# Nanobody mutations against the biofilm growth-associated repressor

An arginine projected from a strand of the biofilm growth-associated repressor toward the nanobody, at a site that also took in a neighbouring strand, a loop and a helical surface. All structures and changes in binding described here were computed, not measured.

Target sequence: MDKSSALTAFGALSQSTRLDVIRLLIIAGAEGLSAGDLAGKLDVRQNTLSANLTVLLNAGLVSNRREGRSIRYFADMSQLRALLTFLLEDCCGGNPALCQPALDTLACC

Starting nanobody: QVQLVETGGGLVQPGGSLRLSCTASGFTFSHYIMNWVRQAPGKGLEWLSSINNNGEYTTYADSVKGRFTISRDNAKNTLYLQMNSLQPDDTAVYFCARDPIDSDDDEFDYWGQGTQVTVSS

Co-folded model of the target and the binder:
């Protein structure tokens, strides 16, 4: 992941509703969630959610799939891992001990 | 202005092949699930295939599974349908159609003008 893509991804995550969407989709895993499920869980209007999904789609942080009559959304875990890898790729200034608490937290998932 | 323009239709003999293209403009193509739908003479609309926003998931109607292949090139804003082993009952107008981002409705929000495919000996 290059710096430009990382900036777009961080910008997309830097908003309360979009952060909540990503965390809900991570929890939902392979089943994903529909736009209606997300709107209901977050208690937001459908048009507000659709605008936020568009920003997340543009950042490559979510993907979608039609399942029957509904569109389901999924967190893009490879893109999320690529974003974290971009931050940590230089071993925190050459000292792995500086990164170890963050790495330990990520390993539990 | 959202536009979808199909090309690649024509006359083909039974057992032949055609590749349809749908060029998209006026929207960010890579955000949307895209579909192929056809309408045979005197018949209703028949959904054929869907492809998700990044191209990783495809689905097909039983009538075309194994003969037709949907694909997309997001860098070129283009949707494709490769049609093989064509038979006379594949004769129809073929449309590309876009799913909305918020699809609690089961309707497509934009359609192309269609391209005619005729399969005849």
């Amino acid at each position: 992941m290059d710096k430009s893509s990382a900036l777009t991804a961080f910008g997309a995550l830097s908003q309360s509703t979009r952060l909540d969407v990503i965390r809900l989709l991570i929890i939902a895993g392979a089943e994903g969630l529909s736009a209606g499920d997300l709107a209901g869980k977050l208690d937001v209007r459908q048009n507000t959610l659709s605008a936020n999904l568009t920003v997340l789609l543009n950042a490559g942080l979510v993907s979608n799939r039609r399942e029957g009559r509904s569109i389901r959304y999924f967190a893009d875990m490879s893109q999320l891992r690529a974003l974290l890898t971009f931050l940590l790729e230089d071993c925190c200034g050459g000292n792995p001990a500086l990164c170890q608490p963050a790495l330990d937290t990520l390993a539990c998932c | 202005q959202v536009q979808l323009v199909e090309t690649g239709g024509g006359l083909v003999q039974p057992g032949g092949s055609l590749r349809l293209s749908c060029t998209a403009s006026g929207f960010t193509f890579s955000h949307y699930i895209m579909n192929w739908v056809r309408q045979a003479p005197g018949k209703g609309l028949e959904w054929l295939s869907s492809i998700n926003n990044n191209g990783e998931y495809t689905t097909y109607a039983d009538s075309v599974k194994g003969r037709f292949t949907i694909s997309r090139d997001n860098a070129k804003n283009t949707l494709y349908l490769q049609m093989n082993s064509l038979q006379p009952d594949d004769t129809a107008v073929y449309f590309c159609a876009r799913d909305p981002i918020d699809s609690d409705d089961d309707e497509f929000d934009y359609w192309g003008q269609g391209t005619q495919v005729t399969v005849s000996s």

Residues are numbered sequentially along each chain, not by an antibody scheme. That arginine, target R66, formed a salt bridge with binder D99 in CDR3. CDR1 lay against target L57, N58 and the strands, while CDR2 met target N64 and R65. Each candidate was made from, and compared with, the reference: the best design up to that point.

## N to H at position 52, S to W at position 103

Predicted binding was weaker with histidine at 52 in CDR2 and tryptophan at 103 in CDR3. Binder N52 had hydrogen-bonded to the backbone of target N64 and rested on R65, while binder S103 lay against target I71. Either larger side chain may have crowded the strands, but the candidate could not be placed reliably.

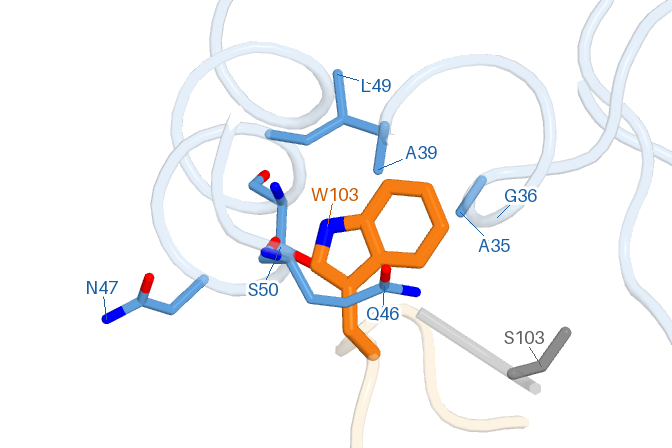
S to W at position 103, overlaid on the earlier pose near target A35, Q46 and S50, with the old side chain gray, the new one orange and target residues blue. Here and below, any dashes link polar atoms that lie close in one sampled model; some don't hold up in repeat predictions, and the text doesn't count them.

## N to Y at position 54

Tyrosine at 54 in CDR2 weakened predicted binding. The asparagine had only grazed target S63, so there was little contact to lose. With no trustworthy model of the new complex, the cause remained unclear.

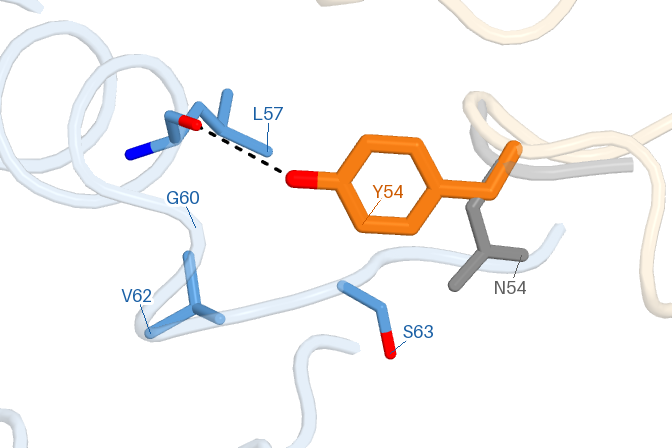
N to Y at position 54, beside target L57, G60, V62 and S63.

## N to I at position 54, Y to R at position 57

Isoleucine at 54 and arginine at 57, both in CDR2, gave weaker predicted binding. Binder Y57 had leaned on target R65, where another positive charge might be repelled. However, the placement was uncertain and neither mutation was tested alone.

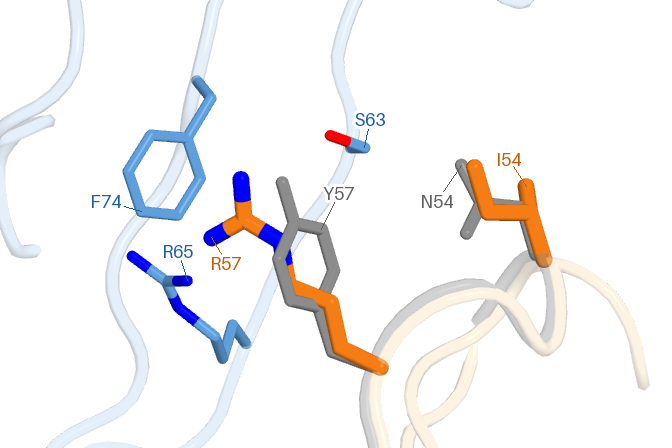
N to I at position 54 and Y to R at position 57, overlaid on the earlier pose near target S63, R65 and F74.

## N to D at position 53, S to R at position 103

The candidate with aspartate at 53 and arginine at 103 was predicted to bind more weakly. Binder N53, in CDR2, had hydrogen-bonded to target N64 through both backbone and side chain, and binder S103 had touched target I71. Both mutations introduced charge beside neutral partners, but no dependable structure showed the consequences.

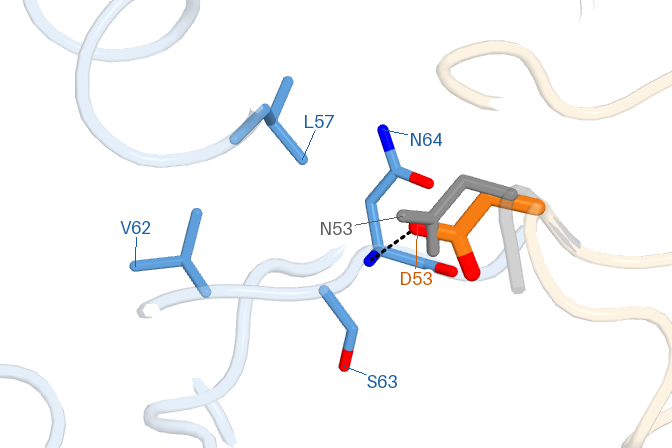
N to D at position 53, with target L57, V62, S63 and N64.

## D to G at position 99

With glycine at 99, predicted binding weakened. The aspartate had paired with target R66 and rested against I71, and glycine has no side chain for either job. That loss was a plausible cause, although the candidate's position on the target was unresolved.

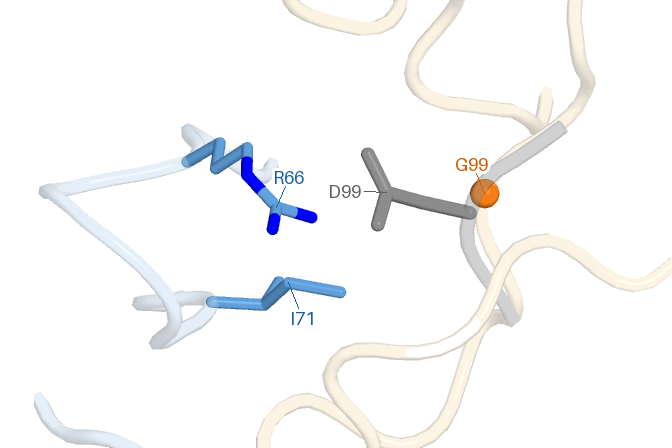
D to G at position 99, facing target R66 and I71.

## D to G at position 106

With glycine at 106 in CDR3, predicted binding became far stronger, and this candidate became the reference. The aspartate's packing and salt bridge with target R69 gave way to hydrogen bonds from the glycine backbone to target R66 and the backbone of R69. Binder F108 also settled against target R66, while binder D104 lost its hydrogen bond to target Q46. Glycine's small size and flexibility probably let CDR3 fit the target loop more closely.

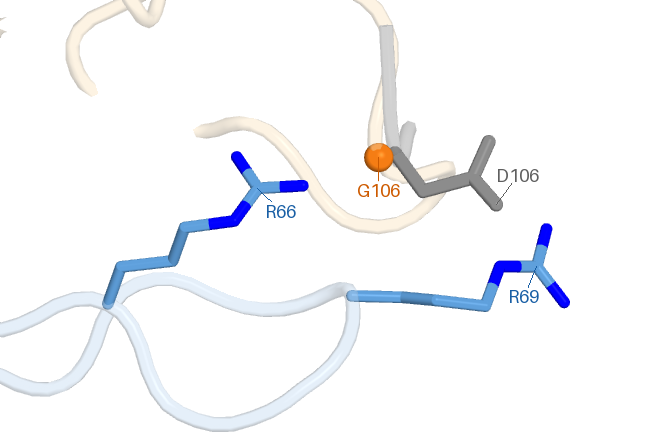
D to G at position 106, beside target R66 and R69.

## D to Y at position 105

Tyrosine at 105 in CDR3 left predicted binding weaker than that of the new reference. Old and new residues alike only brushed target R69. Elsewhere, binder I101 lost contact with target S50, and binder S103 lost a backbone hydrogen bond with target I71, suggesting that CDR3 had shifted.

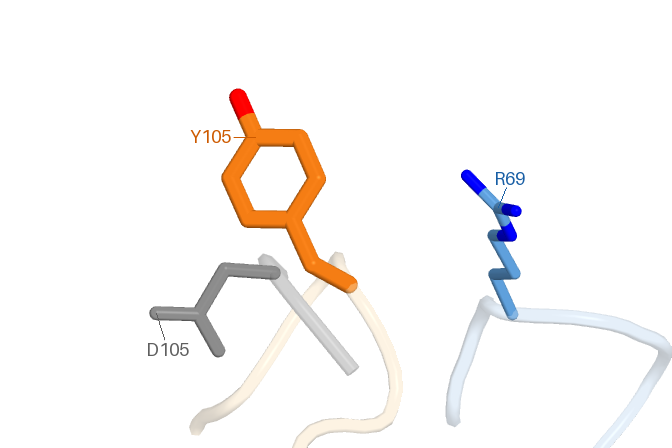
D to Y at position 105, near target R69.

## N to D at position 53

Aspartate at 53, this time alone, made predicted binding far weaker. The asparagine side chain had hydrogen-bonded to the backbone of target N64. Aspartate has a similar shape but cannot donate a hydrogen bond, a likely explanation that the uncertain model could not confirm.

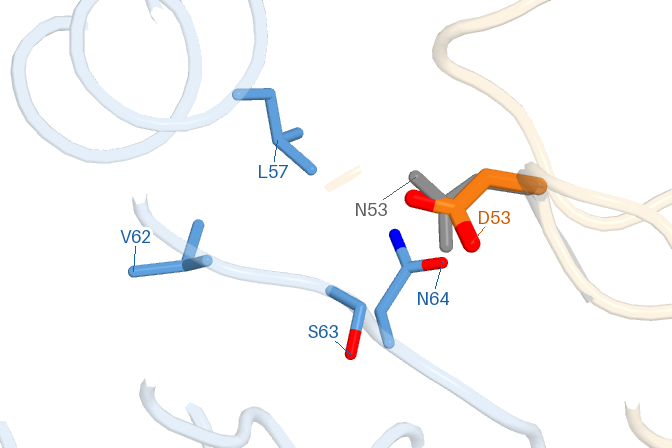
N to D at position 53, alongside target L57, V62, S63 and N64.

## S to T at position 50, D to K at position 102

Predicted binding was much weaker with threonine at 50 in CDR2 and lysine at 102 in CDR3. Binder S50 had scarcely reached target R66, whereas binder D102 had hydrogen-bonded to target S50. The long, charged lysine may have fitted poorly against the helix, but no reliable complex emerged and the threonine could also have contributed.

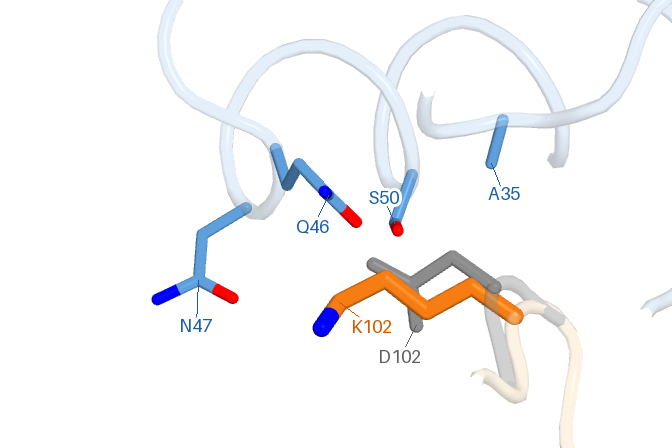
D to K at position 102, among target A35, Q46, N47 and S50.

## D to N at position 99

Asparagine at 99 produced weaker predicted binding. It still touched target I71 but lacked the salt bridge to R66, suggesting that charge mattered here beyond shape. Binder D102 and S103 also lost hydrogen bonds to target S50 and I71, respectively. New contacts from binder N52 to target R65 and binder D104 to target G36 evidently did not compensate.

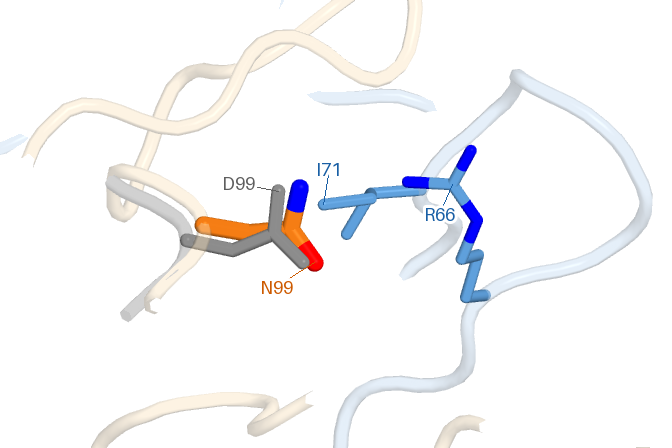
D to N at position 99, with target R66 and I71.

## N to G at position 35, G to T at position 106

Glycine at 35 in CDR1 together with threonine at 106 greatly weakened predicted binding. Binder N35 had been marginal to target R66, while the binder G106 backbone had bonded to target R66 and R69. A branched threonine might obstruct that fit, though the candidate had no credible placement and the two effects could not be separated.

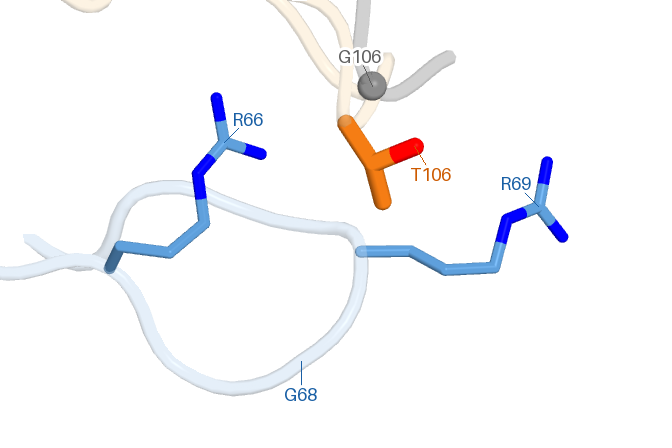
G to T at position 106, near target R66, G68 and R69.

## S to D at position 50, N to L at position 53

Far weaker predicted binding followed from aspartate at 50 and leucine at 53. Leucine could not reproduce the side-chain hydrogen bond from binder N53 to target N64. Any attraction between the new aspartate and nearby target R66 did not rescue the pair, whose bound geometry remained uncertain.

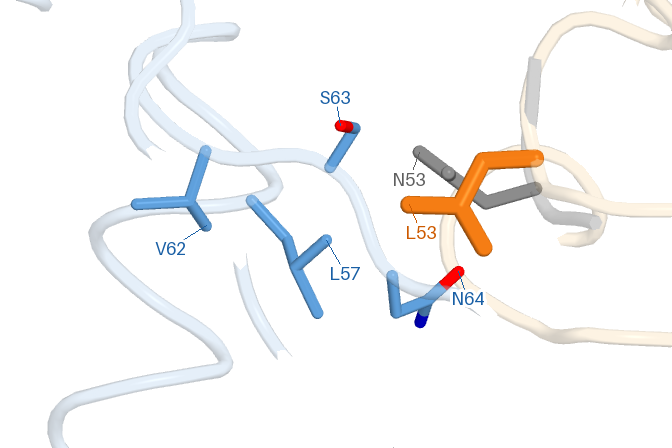
N to L at position 53, overlaid on the earlier pose beside target L57, V62, S63 and N64.

## H to V at position 31, N to S at position 53

Valine at 31 in CDR1 and serine at 53 strengthened predicted binding, and both joined G106 in the reference. Valine kept the histidine's packing against target L57 and N58 and its backbone hydrogen bond to N64, giving up the bond to the N58 backbone. Serine no longer packed against target N64 but still bonded to it through backbone and side chain. A nonpolar neighbour for leucine and a small hydroxyl for asparagine both made chemical sense, but neither could be credited alone.

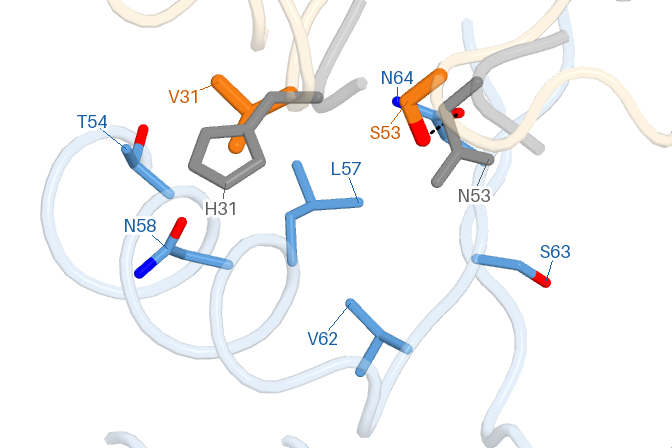
H to V at position 31 and N to S at position 53, with target L57, N58, S63 and N64.

## V to N at position 31

Asparagine at 31 made predicted binding much weaker. It still touched target L57 and gained a hydrogen bond to the N58 backbone, but lost the valine's packing against N58 and backbone bond to N64. Binder D102 gained a backbone bond to target Q46. The lost packing and strand anchor apparently outweighed these additions.

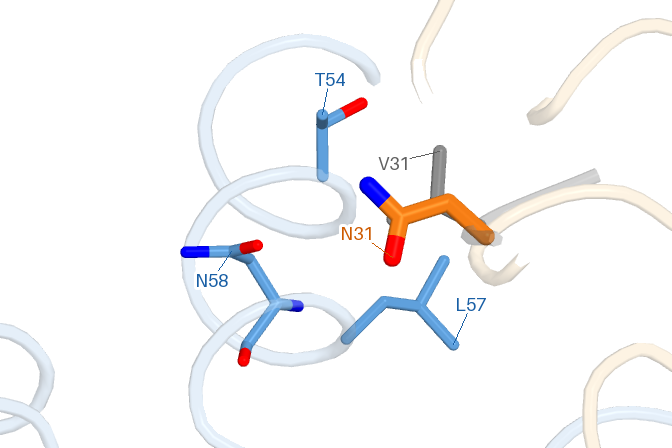
V to N at position 31, facing target T54, L57 and N58.

## Y to W at position 57, D to Y at position 99

With tryptophan at 57 and tyrosine at 99, the nanobody was predicted to bind far more weakly. The mutations enlarged the ring that had rested on target R65 and replaced the acidic partner of target R66. Crowding and lost charge were both possible causes, as the complex could not be modelled with confidence.

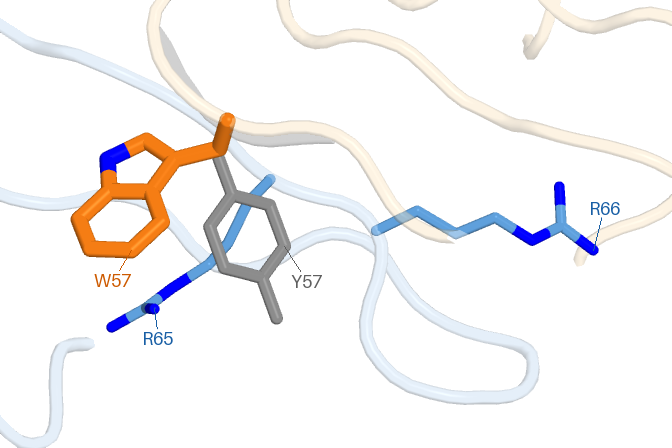
Y to W at position 57, overlaid on the earlier pose near target R65 and R66.

## Y to A at position 57, D to S at position 99

Alanine at 57 and serine at 99 gave weaker predicted binding. Alanine still touched target R65, and serine offered target R66 a hydrogen bond in place of the salt bridge. Binder G106 and F108 both lost their contacts with R66, so the aspartate may have helped hold that arginine in position for them.

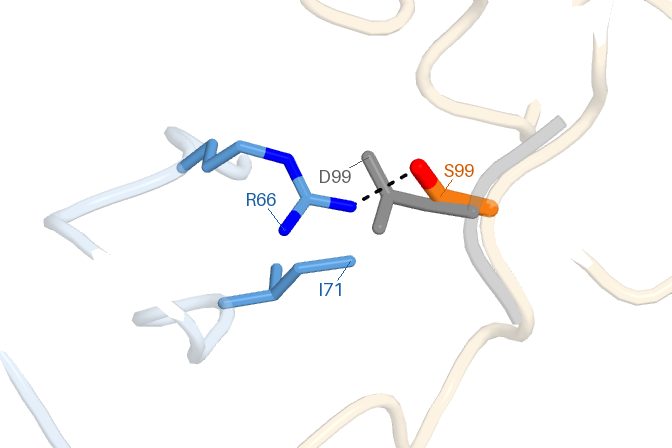
D to S at position 99, beside target R66 and I71.

## N to S at position 54, S to A at position 103

Predicted binding was essentially unchanged with serine at 54 and alanine at 103, and the reference stood. Binder position 54 lost only a glancing contact with target S63. Binder A103 preserved both the packing and the backbone hydrogen bond with target I71, suggesting that the hydroxyl there was dispensable.

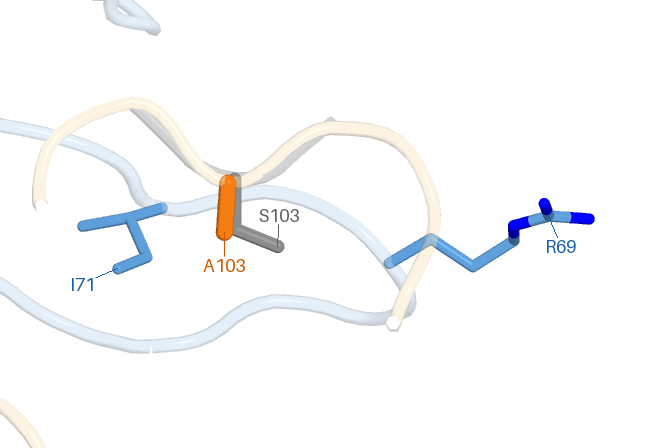
S to A at position 103, near target R69 and I71.

## D to V at position 102

Valine at 102 gave stronger predicted binding and was carried into the reference. The aspartate had touched target Q46 and hydrogen-bonded to S50, whereas valine nestled against target A35, Q46, L49 and S50. This partly nonpolar helical patch seemed to suit a compact hydrophobic side chain, even though the hydrogen bond disappeared and binder S103 stopped packing against target I71.

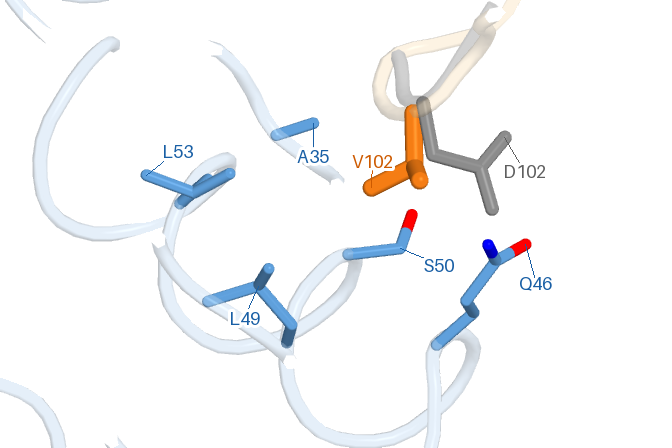
D to V at position 102, among target A35, Q46, L49, S50 and L53.

## S to N at position 53, I to N at position 101

Asparagines at 53 and at 101, in CDR3, weakened predicted binding. Binder N53 packed against target L57 and N64 and remained hydrogen-bonded to N64. Binder N101 kept the backbone bond to target Y73 but traded the isoleucine's packing against target S50 and L53 for a hydrogen bond to T54. Losing that nonpolar cover may have been costly, though the change at 101 was not isolated.

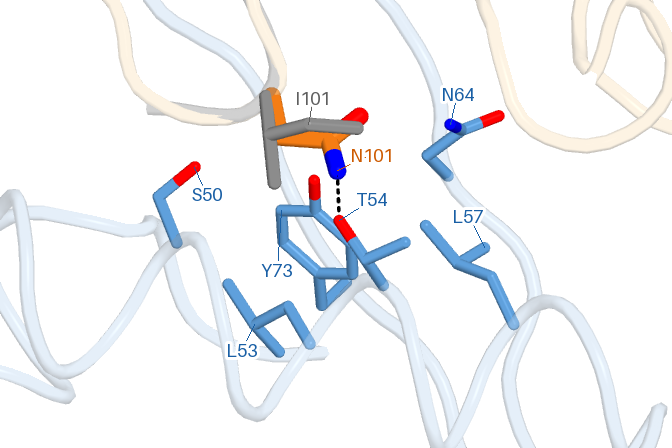
I to N at position 101, with target S50, L53, T54 and Y73.

## The resulting design

The best design combined H to V at position 31, N to S at position 53, D to V at position 102 and D to G at position 106. Its predicted binding was far stronger than that of the starting nanobody, and its interface was modelled with confidence.

Final sequence: QVQLVETGGGLVQPGGSLRLSCTASGFTFSVYIMNWVRQAPGKGLEWLSSINSNGEYTTYADSVKGRFTISRDNAKNTLYLQMNSLQPDDTAVYFCARDPIVSDDGEFDYWGQGTQVTVSS

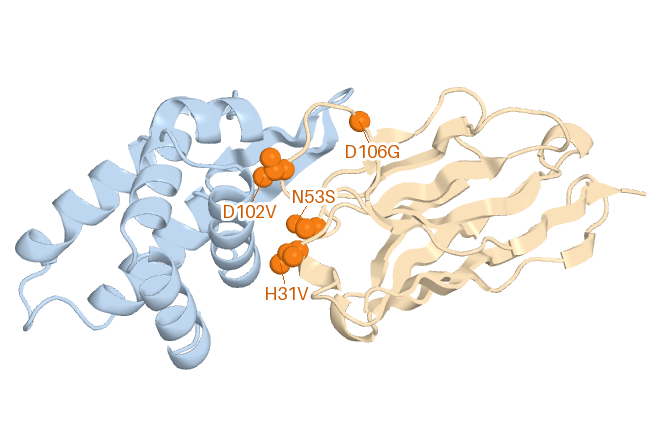
The whole final complex, with the target pale blue, the binder pale orange and side chains that differ from the start as orange spheres.

## What the predictions favored

Around target R66, the predictions favored an aspartate at binder position 99 for the salt bridge and a glycine at 106 for backbone bonding, with binder F108 packed alongside. Against the helices, they favored branched, nonpolar binder residues: V31 on target L57 and N58, I101 on target S50 and L53, and V102 on the patch around target A35 and L49.

Along the strands, the favored design used small, neutral hydrogen-bonding residues, N52 and S53, at target N64. Binder I33 and Y57 supplied packing, and either serine or alanine at 103 supported the backbone bond to target I71.

The predictions argued against removing the charge at binder position 99, and against aspartate at 53, asparagine at 31 or tyrosine at the peripheral positions 54 and 105. Bulky residues at 103, lysine at 102, asparagine at 101 and threonine at 106 also looked unfavorable, but less certainly, because each appeared only alongside another mutation.